# Substitutions in a minibinder against a Thermofilum cyclophilin-like protein

The starting design was an 80-residue minibinder, with one strand and three helices, set against the cyclophilin TM1367-like domain-containing protein from Thermofilum. All structures and binding outcomes here were predicted computationally, not measured.

Target sequence: MIARVGKISRLDYARVARIALEAEWGEVEVEIPERVLREAGLALSEGDSVNVEVAKEAGSLDEWDVVMGGEVYLKASNPFRVYASLGGLQLVLKSERDYERFQVGEKVYVKLRKTR

Starting design: SSNIILDGELSPVFLEVVNKVLKIYKKELKKDIDKVVDIIVDENMKIVSPDLTDEEVREALAEADKREVKRYLEKLLKNQ

Predicted complex (target, then binder):
């Protein structure tokens, strides 16, 4: 599914990019080490398009440039949010769709692929 | 090339924190693993979550990270 890259922030000491991904169903906020982005050839700037999938299983890694997995640790409503830790990096799913899909304790995977 | 962080695997950033803390607290790890876990998680949150001010979220994240770090450290102790 195509998302537009929104705000990008940098966690300076960690050398981690915090990236907002705006999809039709909602927003995905994900922290990705800058080294991982560089090694994957995934140069992202605000306004770019990127393919994003949020899944319960890793699936085929060959189809994706970045796959990061972790565990849902909190859900909240008003607004709808799902929080997950990707080995210590944050994933926040901001949508009613994802709120209804995931339960605390479940595995979650975020997958990114560049558009052409 | 794909990059994946599986359940039970810590991010590279988190592993750097673990290694730094263990240089100081390795002896304490055998005596009080929960103390070392707490120190590691606290340090990691200062690095990757310095702007996370919602206390409910901070507590939930800390508890999740403690489970993962403890699992990792227990594996290290088994493989001594």
């Amino acid at each position: 599914m195509i998302a537009r890259v929104g705000k990008i922030s940098r966690l300076d000491y960690a050398r981690v990019a915090r990236i907002a991904l705006e999809a039709e169903w909602g927003e995905v906020e994900v922290e990705i080490p800058e080294r991982v982005l560089r090694e994957a050839g995934l140069a992202l700037s605000e306004g770019d398009s990127v393919n994003v999938e949020v899944a319960k299983e890793a699936g085929s890694l060959d189809e994706w440039d970045v796959v990061m997995g972790g565990e849902v640790y909190l859900k909240a409503s008003n607004p709808f949010r799902v929080y997950a830790s990707l080995g210590g990096l944050q994933l926040v799913l901001k949508s009613e769709r994802d709120y209804e899909r995931f339960q605390v304790g479940e595995k979650v995977y975020v997958k990114l692929r560049k558009t052409r | 090339s794909s990059n994946i962080i599986l359940d039970g695997e810590l991010s590279p950033v988190f592993l750097e924190v673990v290694n730094k803390v263990l240089k100081i607290y390795k002896k304490e790890l055998k005596k009080d693993i929960d103390k070392v876990v707490d120190i590691i998680v606290d340090e990691n949150m200062k690095i990757v979550s310095p702007d996370l001010t919602d206390e409910e979220v901070r507590e939930a994240l800390a508890e999740a990270d403690k489970r993962e770090v403890k699992r990792y450290l227990e594996k290290l102790l088994k493989n001594q």

The binder's strand paired with the target backbone at Val67. Its first two helices lay near target Ala14 and Gly88, while its third covered target Tyr73 and Leu74. Binder Asp51 and Arg67 formed salt bridges with target Arg18 and Glu71, respectively.

Each variant was made from the running best, initially the starting design. Residues below belong to the binder unless labelled as the target's.

## 1. p.Ser1Leu

The terminal Ser1 grazed target Glu39, Ala40 and Asp65. With leucine, predicted binding was essentially unchanged, and the starting design stayed. Leu1 only brushed target Asp65, probably burying too little surface to matter.

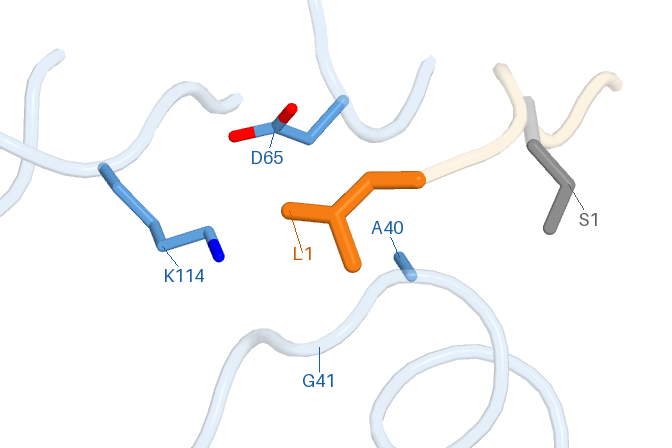
The site of p.Ser1Leu, with the old binder laid onto the new pose, shows the old side chain in gray, the new in orange, and target Ala40, Gly41 and Asp65 in blue. Throughout, dashed lines are the polar contacts of just the one model drawn; the text goes by what most predictions agree on, which may be fewer bonds.

## 2. p.Ala64Ile

Ala64, in the third helix, rested on target Tyr73. The modelled interface improved, making this the running best. Ile64 reached target Glu71 and Ser85 as well, suggesting that it filled space alanine had left empty. Elsewhere, Ile5 gained contact with target Met68, while Ile4 lost its backbone bond to target Val67.

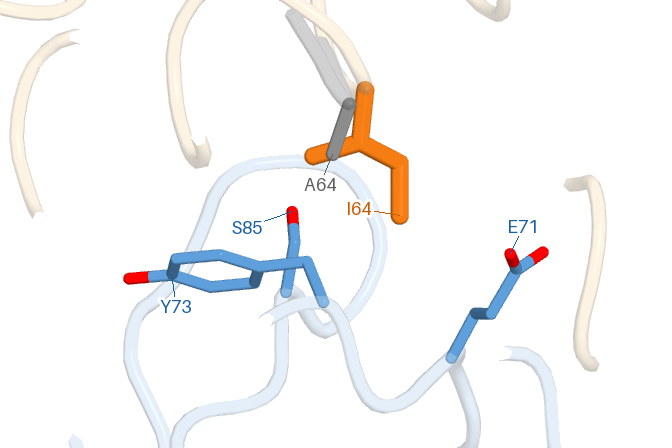
The p.Ala64Ile substitution is shown with target Glu71, Tyr73 and Ser85.

## 3. p.Asp7Pro

Asp7, in the loop after the strand, formed a salt bridge with target Lys107 and a backbone hydrogen bond to target Tyr109, but lay near the negative target Glu71. Proline gave a better predicted binder and was carried forward. Its ring sat against target Gly69, Gly70, Lys107 and Tyr109. Closer packing and relief of charge repulsion may have outweighed the lost polar bonds.

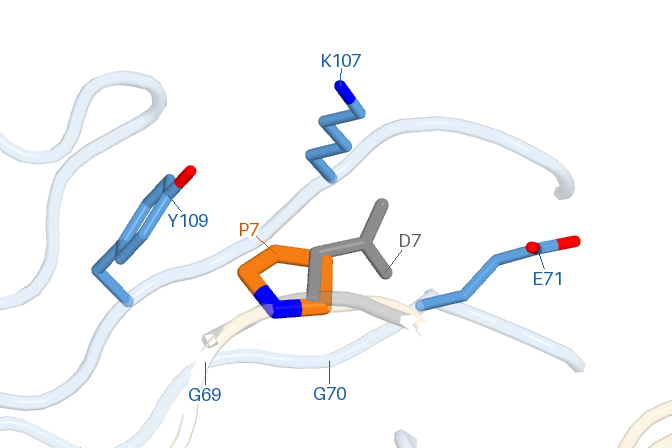
Target Gly69, Gly70, Glu71, Lys107 and Tyr109 are drawn around p.Asp7Pro.

## 4. p.Pro7Val and p.Leu61Thr

Pro7 touched target Gly69, Gly70, Lys107 and Tyr109, while Leu61, in the third helix, met target Tyr73 and Gln90. The modelled interface deteriorated sharply, and neither substitution was kept. Val7 retained only target Tyr109. Thr61 still met target Tyr73 and hydrogen-bonded to target Gln90. Reduced loop packing and the loss of Asn3's pairing with target Val67 may both have contributed.

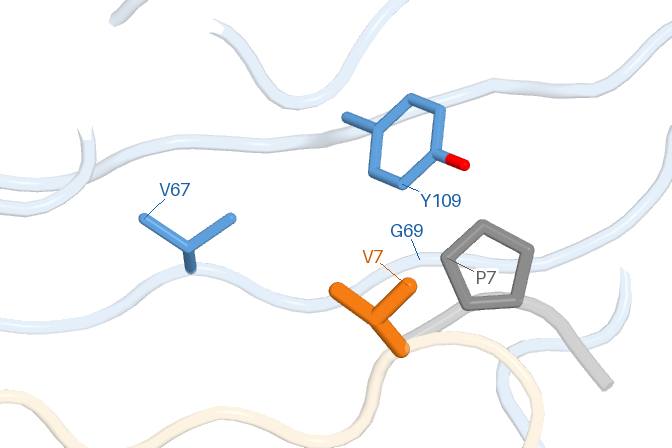
The p.Pro7Val site appears with target Val67, Gly69 and Tyr109, the old binder laid onto the new pose.

## 5. p.Leu6Ser and p.Asp65Thr

Loop residue Leu6 skimmed target Gly69 and Tyr109, and Asp65, in the third helix, hydrogen-bonded to target Ser85. This variant was a poorer predicted binder and was dropped. Ser6 grazed only target Gly69, and Thr65 made no lasting contact. Losing either the hydrogen bond or leucine's bulk could explain the result.

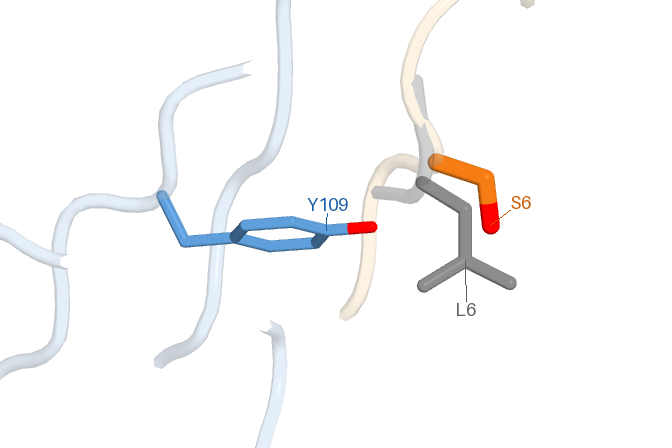
The p.Leu6Ser substitution is shown beside target Tyr109.

## 6. p.Leu10Met, p.Val48Leu, p.Leu61Ile and p.Glu68Met

Loop residue Leu10 brushed target Gly87, and Val48, in the second helix, made a backbone hydrogen bond to target Arg18. In the third helix, Leu61 met target Tyr73 and Gln90, and Glu68 lay near the like-charged target Glu71. The modelled interface deteriorated, so the running best stood.

Leu48 added packing against target Leu89 and Met68 against target Gly87, while Met10 and Ile61 kept the previous partners. Asp65 lost its bond to target Ser85, possibly offsetting those gains.

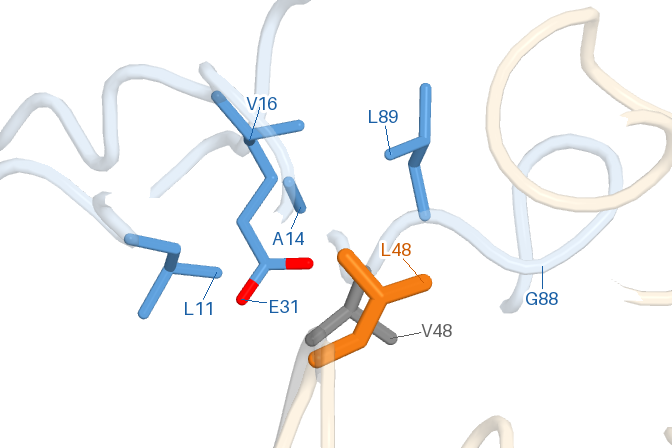
Target Leu11, Ala14, Val16 and Leu89 are drawn around p.Val48Leu.

## 7. p.Asn3Asp, p.Ile47Ala, p.Leu61Pro and p.Glu68Pro

Strand residue Asn3 touched target Ala40 and bonded to the backbone of target Asp65 and Val67. Ile47, in the second helix, met target Ala14; Leu61 and Glu68 faced target Tyr73 and Glu71, respectively. The result was a far poorer predicted binder and was discarded. It could not be placed reliably on the target. Two prolines may have disrupted the third helix, though no substitution was tested alone.

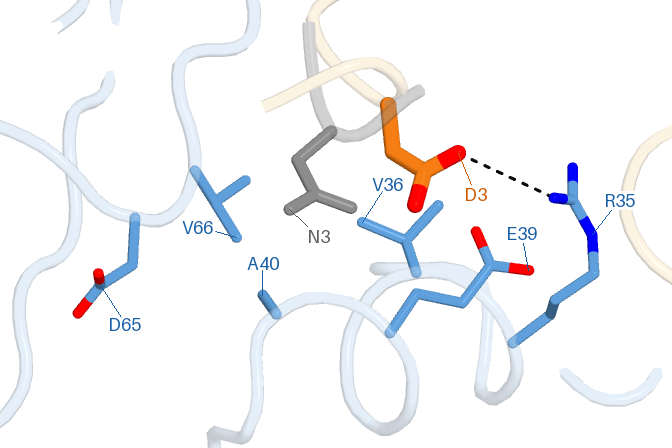
The p.Asn3Asp site appears with target Val36, Glu39, Ala40 and Asp65.

## 8. p.Ile5Leu, p.Leu6Pro, p.Ala60Glu and p.Ile64Val

Strand residue Ile5 paired with target Val67 and Gly69 and touched target Met68, while Leu6 skimmed target Gly69 and Tyr109. In the third helix, Ala60 met target Tyr73 and Leu74, and Ile64 met target Glu71, Tyr73 and Ser85. The modelled interface deteriorated, and the set was dropped.

Leu5 added target Leu86, but Pro6, Glu60 and Val64 lost target Tyr109, Leu74 and Ser85, respectively. Those losses plausibly outweighed the gain.

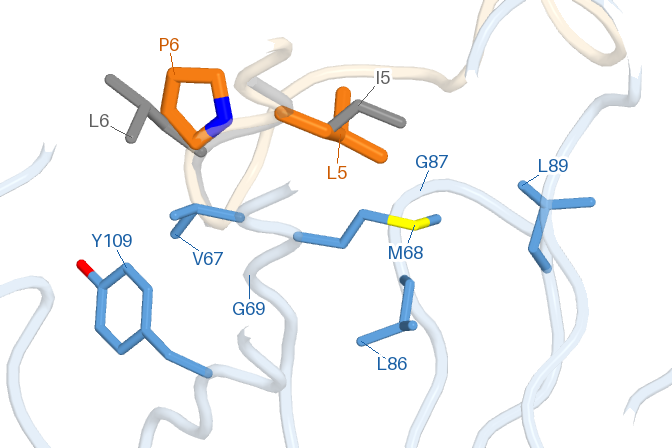
Both p.Ile5Leu and p.Leu6Pro are shown with target Val67, Met68, Gly69, Leu86 and Tyr109.

## 9. p.Asn3Lys, p.Leu10Ala, p.Phe14His and p.Pro50Ala

Asn3 paired with target Val67, and Leu10 brushed target Gly87. Phe14, in the first helix, covered target Gly88, and loop residue Pro50 met target Leu11. Predicted binding was much poorer, and nothing was kept. No dependable pose emerged, so contacts could not explain the result, although weakening several nonpolar positions together may have destabilized the fold.

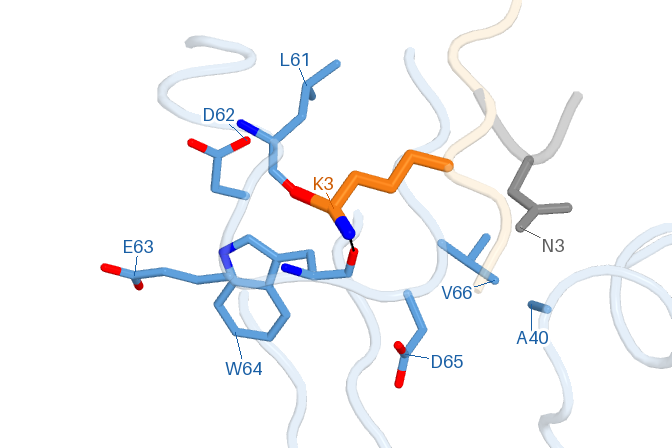
Target Ala40, Trp64, Asp65 and Val66 are drawn around p.Asn3Lys.

## 10. p.Phe14Pro

Phe14 lay against target Gly88. With proline, the modelled interface deteriorated severely, and the running best stood. The binder's placement became uncertain. Proline lacks the backbone amide hydrogen used in helical bonding and may have distorted the first helix.

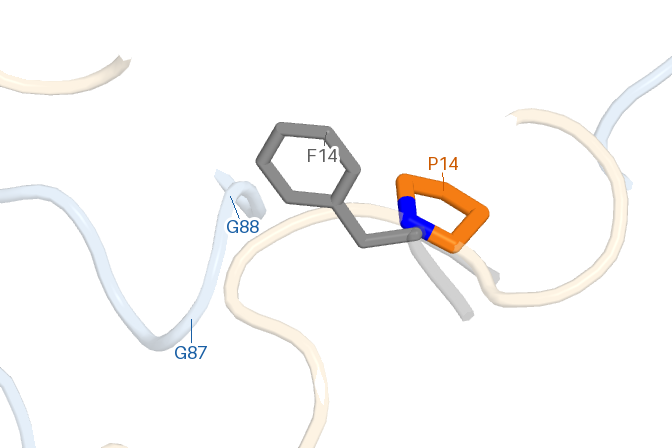
The p.Phe14Pro variant is laid onto the earlier design's pose beside target Gly87 and Gly88.

## 11. p.Leu6Pro and p.Ser49Tyr

Leu6 lightly touched target Gly69 and Tyr109, and loop residue Ser49 grazed target Arg18 and Gln90. The pair gave a poorer predicted binder and was dropped. Pro6 brushed only target Gly69. Tyr49 hydrogen-bonded to target Glu31 and the backbone of target Gly88 and Gln90, but this apparently did not offset losses elsewhere, including Ser2's bond to target Glu39.

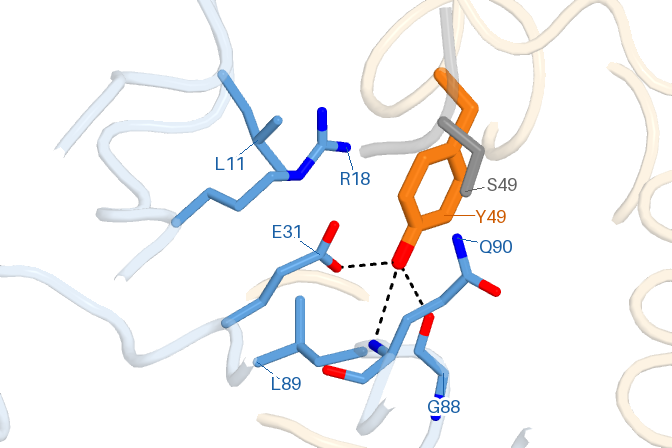
The p.Ser49Tyr substitution is shown with target Arg18, Glu31, Gly88 and Gln90.

## 12. p.Pro7Asp, p.Val48Ile, p.Ala60Lys and p.Asp65Gln

Pro7 sat against target Gly69, Gly70, Lys107 and Tyr109, and Ala60 against target Tyr73 and Leu74. Val48 and Asp65 bonded to target Arg18 and Ser85, respectively. The modelled interface deteriorated, and none was carried forward.

Asp7 kept only target Tyr109, Ile48 made only glancing contacts, Lys60 retained alanine's partners, and Gln65 switched to the backbone of target Gly88. Undoing the favorable proline of variant 3 probably contributed.

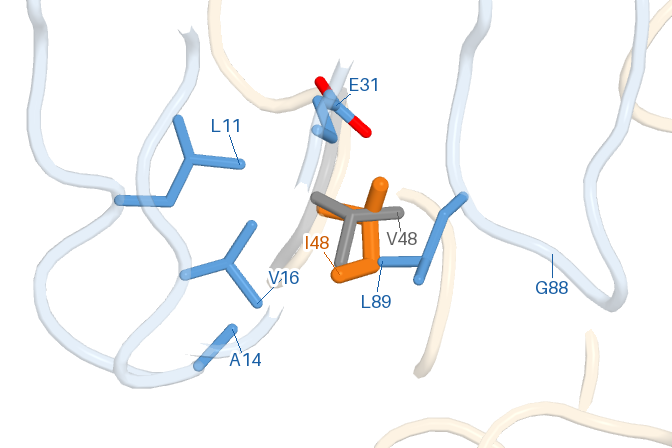
Target Leu11, Ala14, Val16 and Leu89 are drawn around p.Val48Ile.

## 13. p.Ser49Tyr

Ser49 made only light contact with target Arg18 and Gln90. Tyrosine alone left predicted binding about level and was not kept. It repeated its bonds from variant 11, but Val48 and Asp51 lost theirs to target Arg18, perhaps an even trade. This pointed to Pro6 as the liability in variant 11.

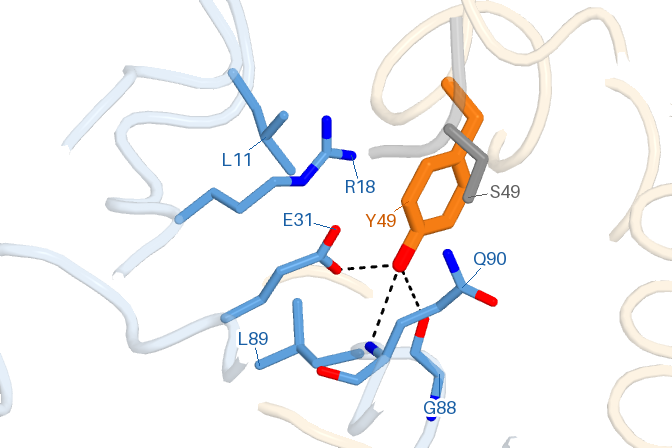
The p.Ser49Tyr site appears with target Arg18, Glu31, Gly88 and Gln90.

## 14. p.Leu6Arg

Leu6 skimmed target Gly69 and Tyr109. Arginine made a poorer predicted binder, so leucine stayed. Arg6 grazed target Leu61 and Gly69, and Ser2 lost its bond to target Glu39. These contacts explained little, but every replacement of Leu6 accompanied a decline, suggesting that it helped position the adjoining strand and loop.

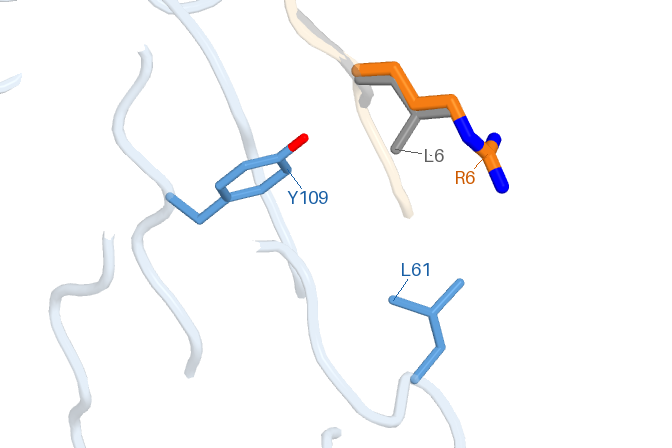
The p.Leu6Arg substitution is shown with target Leu61 and Tyr109.

## 15. p.Ile5Leu and p.Phe14Met

Ile5 paired with target Val67 and Gly69 and touched target Met68, while Phe14 covered target Gly88. The modelled interface improved, and both substitutions entered the running best.

Leu5 kept those contacts and also reached target Leu86. Met14 only brushed target Gly87 and Gly88, while Asn44 gained a bond to the latter's backbone. Added nonpolar packing or a better-seated target loop could have helped, but the substitutions' effects were not separated.

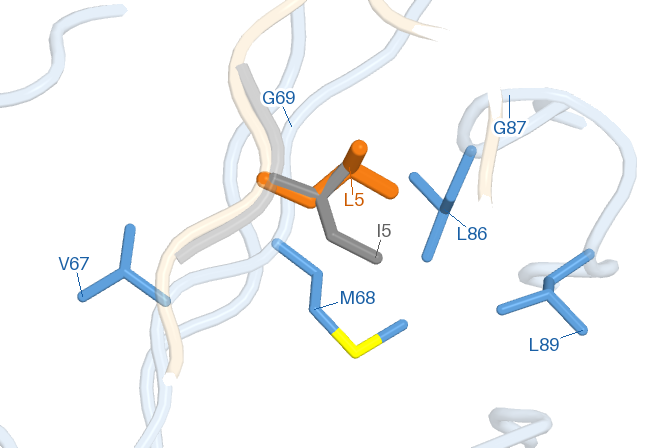
Target Val67, Met68, Gly69 and Leu86 are drawn around p.Ile5Leu.

## 16. p.Asn3Phe, p.Asn19Asp, p.Lys30Glu and p.Ser49Tyr

Asn3 touched target Val36, Ala40 and Val66 and paired with target Val67. Asn19 and Lys30, in the first helix, had no persistent target contacts, and Ser49 grazed target Arg18 and Gln90. This variant was a better predicted binder and became the running best.

Phe3 lay against target Val36 and Met68 and paired with target Asp65 and Val67, while Ser1 and Ser2 gained bonds to the target backbone. Tyr49 met target Gln90; Asp19 and Glu30 remained off the interface. An aromatic ring on that nonpolar patch plausibly helped, though the gain could be assigned only to the whole set.

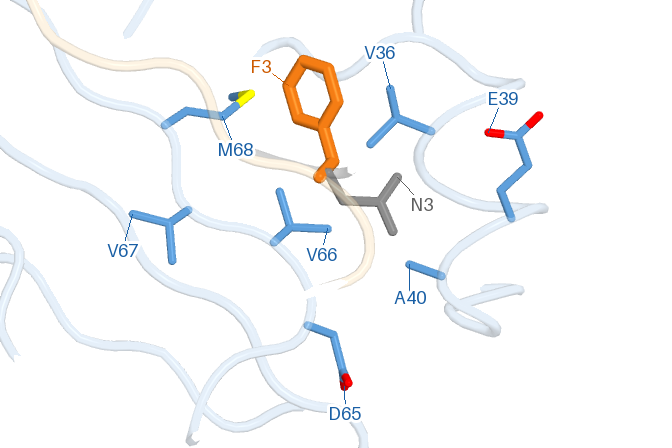
The p.Asn3Phe site appears with target Val36, Asp65, Val67 and Met68.

## What the predictions favored

Variant 16 was the overall best, a far better predicted binder than the start, with a confidently modelled interface.

Final design: SSFILLPGELSPVMLEVVDKVLKIYKKELEKDIDKVVDIIVDENMKIVYPDLTDEEVREALAEIDKREVKRYLEKLLKNQ

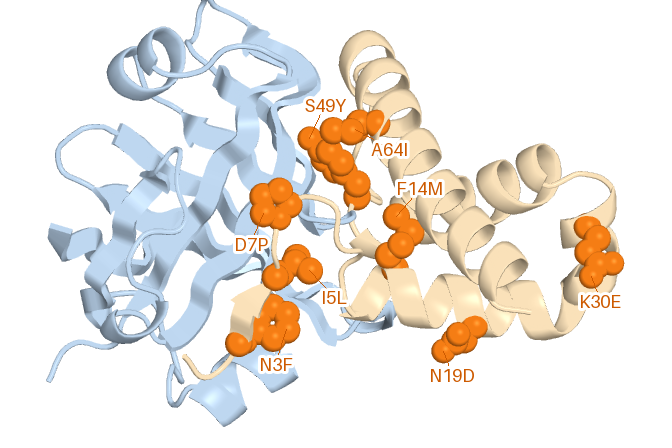
The final complex shows the target in pale blue and the binder in pale orange, with side chains that differ from the start as orange spheres.

The predictions favored a binder strand paired with target Asp65, Val67 and Gly69, carrying nonpolar side chains such as Phe3 and Leu5 toward target Val36, Met68 and Leu86. The clearest single gains came from a compact proline at position 7, against target Gly69, Gly70 and Tyr109, and a larger nonpolar isoleucine at position 64, beside target Tyr73. Val57, Ala60 and Leu61 completed the nonpolar face over target Tyr73 and Leu74. The best design also retained Asp51's salt bridge to target Arg18 and Asp65's hydrogen bond to target Ser85.

The predictions disfavored replacing Leu6 or putting proline at position 14, where methionine was accommodated. Less certainly, since these changes came only in combinations, they also argued against a charge at position 3, prolines in the third helix and replacing Asp65.